# Editing a helical minibinder against a BRO1 domain-containing protein

The starting design was a 76-residue minibinder that laid its helices 1 and 3 against a BRO1 domain-containing protein from Ditylum brightwellii. All structures and binding outcomes here came from computational prediction, and none was measured in an assay.

Target sequence: MMYEMVMTLATLAIGKIGAASDARNIRDYPLAGRELKKAAGMVQCLAEEQLPQWVSHKSSSDTLGKDLPVEASIGFCEAFQILCLAVGQQMAVATVLAKPTVPNYSLLAKLCLGISEHMELFNSTMNSKAALEKEKIDSDFFTVIAFETQFHRALSLYFSARSLWDAHDFGVAIPMMK

Starting design: MSSLSSSEQKELGKILLKIIEDLVKKIFPGKVDSEDVSKIVNKMIKKIDSNEDGEFSLLDLIEFKFELVDYIIKKL

In silico complex, binder last:
Amino acid sequence: MMYEMVMTLATLAIGKIGAASDARNIRDYPLAGRELKKAAGMVQCLAEEQLPQWVSHKSSSDTLGKDLPVEASIGFCEAFQILCLAVGQQMAVATVLAKPTVPNYSLLAKLCLGISEHMELFNSTMNSKAALEKEKIDSDFFTVIAFETQFHRALSLYFSARSLWDAHDFGVAIPMMK
Amino acid sequence: MSSLSSSEQKELGKILLKIIEDLVKKIFPGKVDSEDVSKIVNKMIKKIDSNEDGEFSLLDLIEFKFELVDYIIKKL
């Protein structure tokens, strides 16, 4: 039954979010990132495949007056996939920084800007495609996302500043005497 | 020398941490204890000040963010 398939995928995705949180807490950032990629894939499947099939087979009476969970929304699943990818990229940044190698500051700046942009896209997708589902979610959650957006914007600027200074440190003093 | 000195690198990191502290207070007015936020930020500032090269582990910065977000979520 399509409803049971939808709810099973949603439950598995939530389980992967929990596993990612547990992995982050023990500083296993690669594992946390892998679990978030799995969650993103599951909600992508919901948004692109399972929910459109369910909607196309429902009669008009199936939508009348039903209080469906937020996971039954294509727009919400699209937004949630974006958020999973953003958080997964946070784990990728942590994974890179855990290595004993000298980091690529220009790359880190781009990764952090990408996180910020994905979180902005999550918010705009919730507003444009999942406004009803947004009303069912504690507004404090979105306030935390707004903080995360600004944090990663500031961090991107920090890494950009570090990149320019490191490039300047390795800058070429061109010998003009040749 | 054209590179950031140890002192300048410390100041850049402290500016970032001050911006982050101000963001928490702006975004979560009356929802978080500003002394608790200052304790978390000062812990990271101490890591910056204790580093003889004026650098801190960049992983510490990410883990600082995780600690700060976890604190905020607890207060909400």

Helix 1 ran along a largely hydrophobic strip of the target that included F147, F151, L155 and Y158. Helix 3 covered the target's A94, L97 and Y105, and reached an edge formed by its R24, R27 and Y29. Each mutant was made from the best design so far, called the working design, and compared with it.

## Helix 1 and the nonpolar face of helix 3

The first edit was G13->L, in helix 1, where the glycine only grazed the target's Y158. It was a predicted gain for binding. The new leucine packed against Y158, probably supplying nonpolar surface that glycine could not. Leucine also favors a helix more than glycine does, which may have contributed. This mutant became the working design.

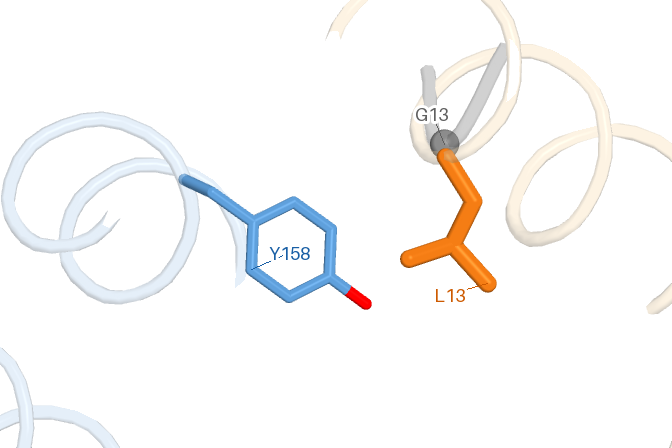
G13->L beside the target's Y158, with the old residue in gray, the new side chain in orange and the target in blue. Throughout, dashed lines are the polar contacts of just the one model drawn; only those that persist from model to model count as bonds in the text.

L16->Q + I20->Y changed the middle of helix 1, where L16 had rested on the target's A154 and Y158, and I20 on its F147 and F151. According to the prediction, the pair made the binder far worse at holding the target. Neither new residue kept a stable contact. A polar amide and a bulky phenol were probably a poor match for this hydrophobic strip, although their separate effects could not be told apart. The mutant was dropped.

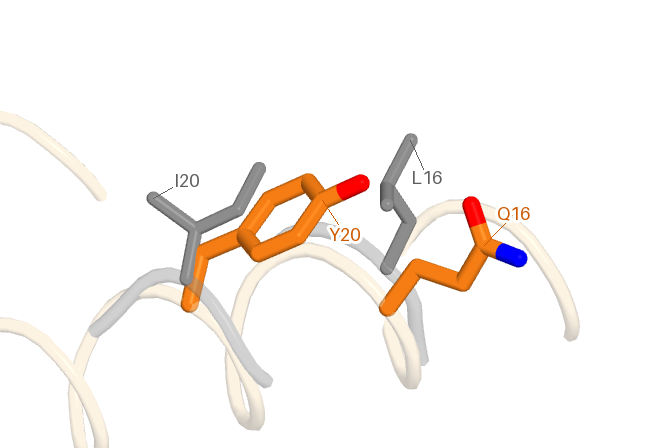
L16->Q + I20->Y, with the old binder superimposed on the new pose and no target residues drawn.

I62->Q replaced a helix 3 side chain that lay against the target's L97. Under this mutant, the modelled interaction was strongly disfavored. The glutamine brushed the target's Q90, A94, L97, F151, H152 and L155 without packing firmly on any of them. Placing an amide in these mostly nonpolar surroundings likely cost it water with little in return. I62 stayed.

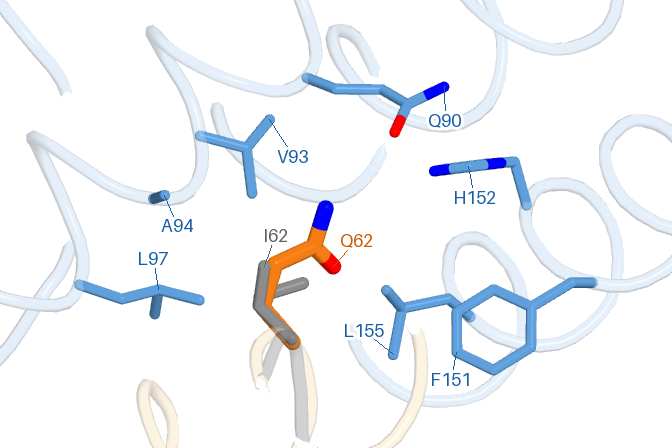
I62->Q among the target's Q90, V93, A94, L97, F151, H152 and L155.

L23->I + I27->L exchanged isomers near the end of helix 1. The binder's L23 had touched the target's Q150, and its I27 the target's F147. The double edit was a computed gain for binding. I23 kept Q150 and added F147, while L27 kept F147 and added A146. Elsewhere, the binder's K65 and L68 also settled on F147, and its L16 on the target's L155. Since size and hydrophobicity were unchanged, a better fit around F147 was the likely reason, though neither edit could be credited alone. Both joined G13->L in the working design.

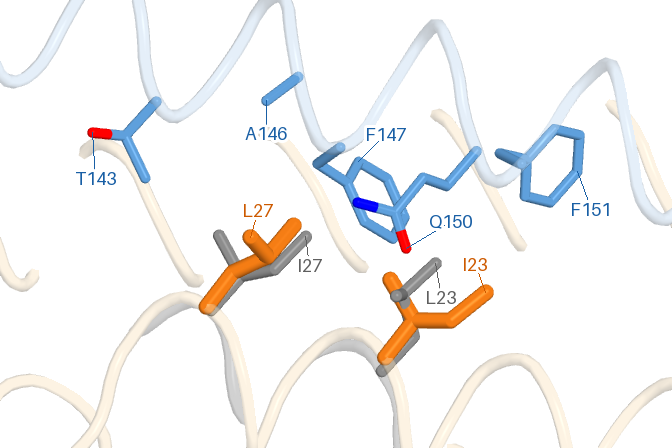
L23->I + I27->L beside the target's T143, A146, F147, Q150 and F151.

## Contacts around the target's arginines

E63->D shortened an acidic side chain on helix 3. The glutamate had leaned on the target's R27, formed a salt bridge with it and hydrogen-bonded to the target's Y29. The edit was predicted to leave the binder no better or worse at holding the target. Aspartate kept the salt bridge but gave up the packing and the hydrogen bond, and the binder's K65 came off the target's F147. The longer reach of glutamate apparently mattered little. The working design was unchanged.

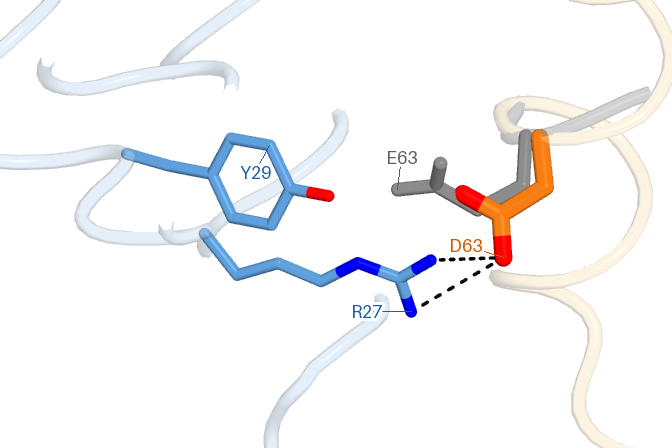
E63->D beside the target's R27 and Y29.

L12->S removed a helix 1 leucine that sat on the target's Y158 and R162. Under this mutant, the computed interaction was essentially unaffected. Serine made only slight contact with Y158, and the binder's L16 lost the target's L155. On helix 3, however, I62 picked up the target's V93, and E63 packed on its Y29. Those shifts may have compensated, or the neighboring L13 may have covered Y158 well enough. The edit was not carried forward.

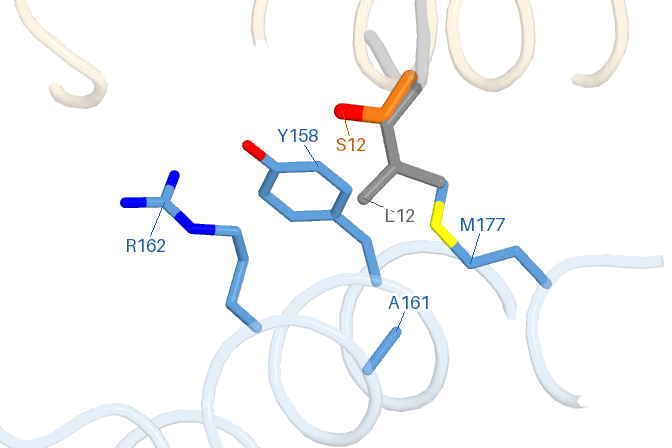
L12->S near the target's Y158, A161, R162 and M177.

M44->E + F66->D introduced two acids. M44, in helix 2, had no lasting contact with the target, while F66, in helix 3, lay on the target's R24, Y29 and M91. The combination was a predicted loss for binding. E44 also made no lasting contact, and D66 traded the ring's packing for a salt bridge with R24. The binder's K65 ended up near that same positively charged arginine and lost its hydrogen bond to the target's Q90, while E63 lost its bond to Y29. The cost could have come from these changes or from an effect of E44 on the binder's own fold. Neither edit was kept.

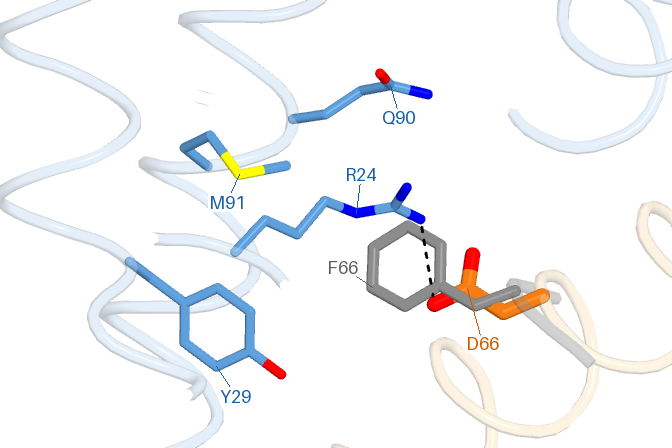
F66->D beside the target's R24, Y29, Q90 and M91.

E63->D + F66->D altered both the glutamate paired with the target's R27 and Y29 and the ring resting on its R24, Y29 and M91. According to the prediction, the binder was about as good as before at holding the target. D63 formed a salt bridge with R27, and D66 with R24. The binder's K65 again sat near R24 and lost Q90, its F28 left the target's V144, and its I72 gained the target's F147. Aspartate at 66 could therefore be tolerated. That cast suspicion on M44->E in the previous mutant, although it had never been tried alone and D63 might have offset a cost here. The working design stayed as it was.

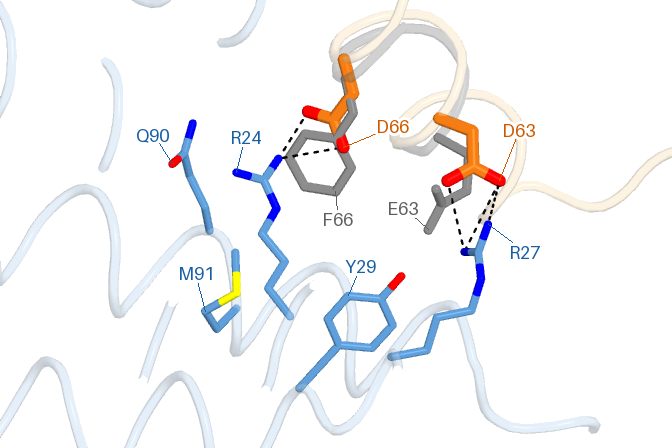
E63->D + F66->D beside the target's R24, R27, Y29, Q90 and M91.

## The N-terminal end and the R27 contact

E8->I changed a glutamate early in helix 1 that only skimmed the target's W165. Under this mutant, the predicted interaction was heavily disfavored. I8 did pack on W165, and the binder's Q9 gained a hydrogen bond to the target's R162. However, the binder's L4 lost W165 and its L12 lost R162. The isoleucine may have displaced existing packing, and removing an acid near the start of a helix can destabilize it. The contacts alone did not account for so large a drop. E8 was retained.

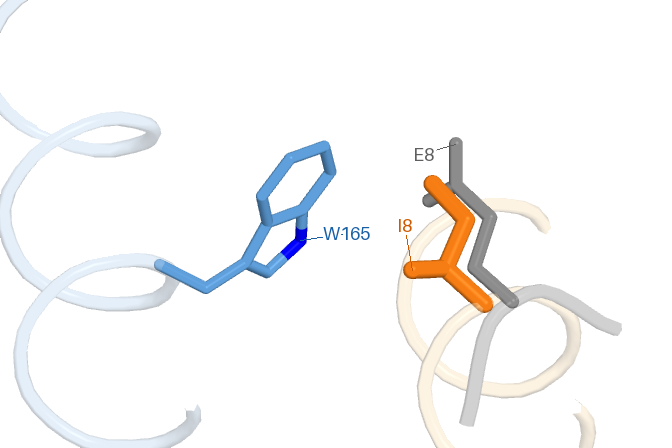
E8->I beside the target's W165.

E63->A removed the carboxylate that bonded to the target's R27 and Y29. The edit was binding-neutral in the model. Alanine scarcely reached R27, and the binder's I62 gained packing on the target's A94. Together with the aspartate result, this suggested that the salt bridge added little, perhaps because water competes well for charged groups at an interface edge. The working design kept E63.

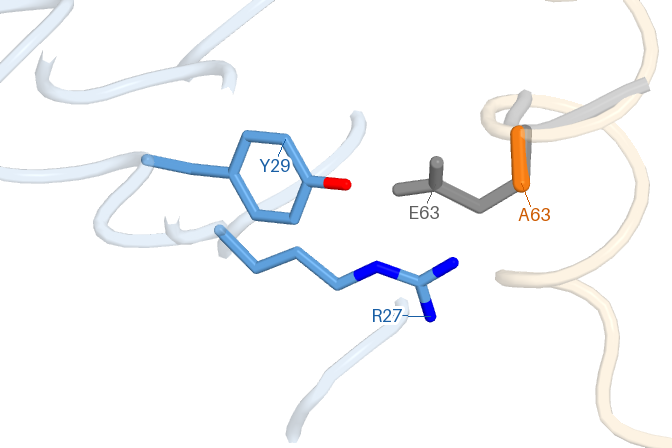
E63->A beside the target's R27 and Y29.

S3->T added a methyl group in the N-terminal loop, where the serine had made a backbone hydrogen bond to the target's D169. The prediction left the binder neither better nor worse at holding the target. Threonine packed against D169 in place of that bond, probably an even trade in a flexible terminus. It was not adopted.

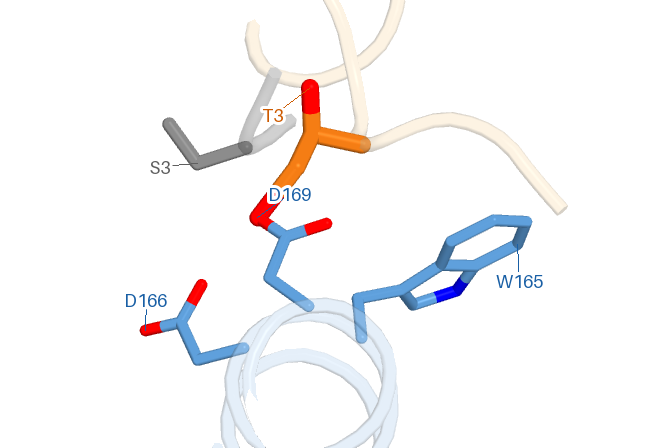
S3->T near the target's W165, D166 and D169.

## Helix 3 and the loop before it

L58->I moved the branch point of a helix 3 side chain nestled against the target's L97, Y105 and Y158. Under this mutant, the modelled interaction was sharply disfavored. I58 kept L97 and Y158 and reached L155 and F159, but lost Y105. The binder's I62 also shifted from L97 to L155, while its L12 gained the target's W165 and its K31 packed on the target's D140. Despite the added contacts, branching next to the backbone may have seated helix 3 poorly, which would make shape matter here as well as hydrophobicity. L58 stayed.

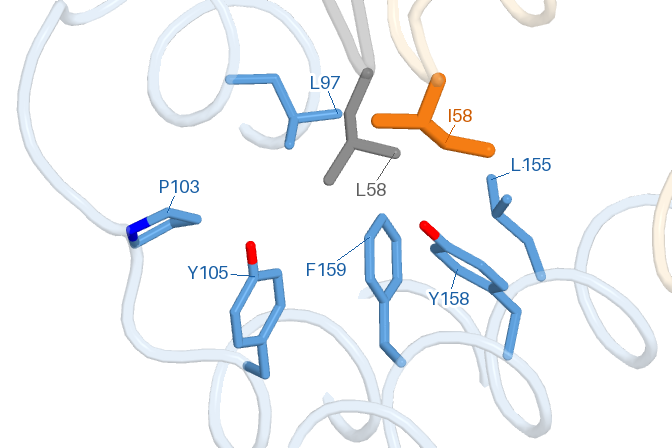
L58->I among the target's L97, P103, Y105, L155, Y158 and F159.

K65->Y replaced a helix 3 lysine that lay along the target's F147, E148 and F151, with a salt bridge to E148 and a hydrogen bond to Q90. It was a computed loss for binding. Tyrosine hydrogen-bonded to Q90 and E148 and packed on both and on F151, but the salt bridge and the F147 contact were gone. The binder's I20, L58 and L59 lost the target's F147, Y158 and Y29, respectively, while its L12, L58 and I72 gained W165, P103 and F147. The missing charge and a rigid ring that disturbed nearby packing were both plausible causes. The edit was discarded.

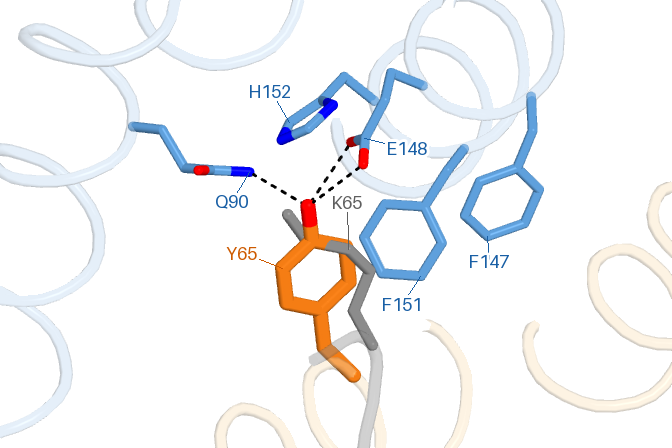
K65->Y among the target's Q90, F147, E148, F151 and H152.

F56->Y + E63->D combined an edit in the loop before helix 3, where F56 had no persistent target contact, with shortening of the glutamate bound to the target's R27 and Y29. According to the prediction, the binder held the target about as well as before. Y56 remained off the interface, D63 kept only the salt bridge with R27, and the binder's F64 gained the target's F151. As E63->D alone had been neutral, the added hydroxyl probably had little effect. Neither edit was carried forward.

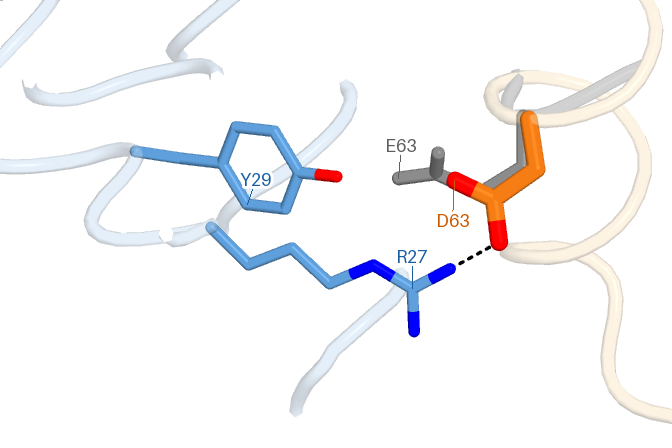
E63->D beside the target's R27 and Y29.

F66->T replaced the ring covering the target's R24, Y29 and M91 with a small polar side chain. Under this mutant, the predicted interaction was largely unaffected. T66 made no sustained contact, and the binder's K65 lost the target's F147. With neither a ring nor a salt bridge needed, position 66 appeared to contribute little despite its contacts. The working design kept F66.

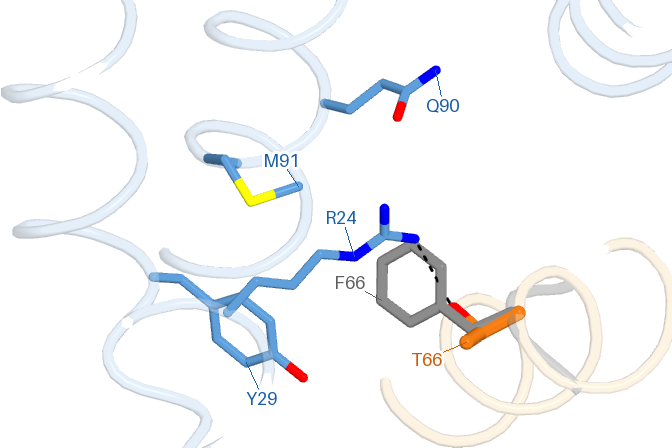
F66->T beside the target's R24, Y29, Q90 and M91.

## The whole interface

The best design overall carried G13->L + L23->I + I27->L. It was predicted to bind far better than the starting design, and its interface was modelled with confidence.

Final design: MSSLSSSEQKELLKILLKIIEDIVKKLFPGKVDSEDVSKIVNKMIKKIDSNEDGEFSLLDLIEFKFELVDYIIKKL

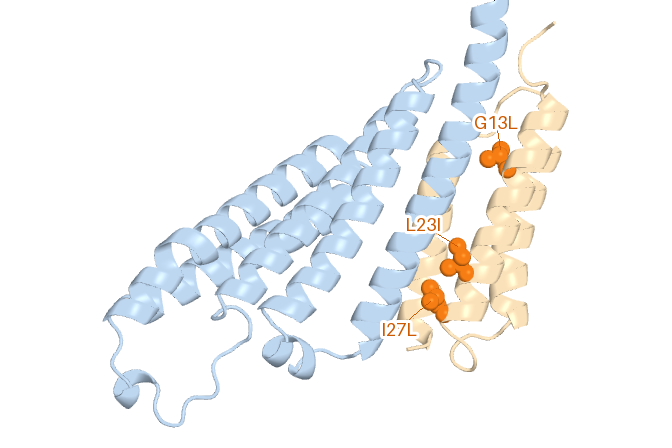
The final complex, with the target in pale blue, the binder in pale orange and the side chains that differ from the start as orange spheres.

The predictions favored close-fitting aliphatic side chains along the target's strip from F147 to Y158. On binder helix 1, that meant leucine at 13 against Y158, L16 and I20 retained in the middle, and I23 together with L27 around F147. On helix 3, they favored leucine at 58 against the target's L97, Y105 and Y158, and nonpolar isoleucine at 62 against L97. At 65 they preferred lysine, whose chain could lie on the target's aromatic rings while its charge met E148.

The edits most worth avoiding, by prediction, were glutamine at 62, the glutamine and tyrosine pair at 16 and 20, and isoleucine at 8 or 58. Tyrosine at 65 and the acid pair at 44 and 66 carried smaller predicted losses. Binder positions 3, 12, 56, 63 and 66 each tolerated at least one replacement without a predicted gain. Overall, the predictions favored a precise nonpolar fit along the central strip over salt bridges to the target's R24 and R27.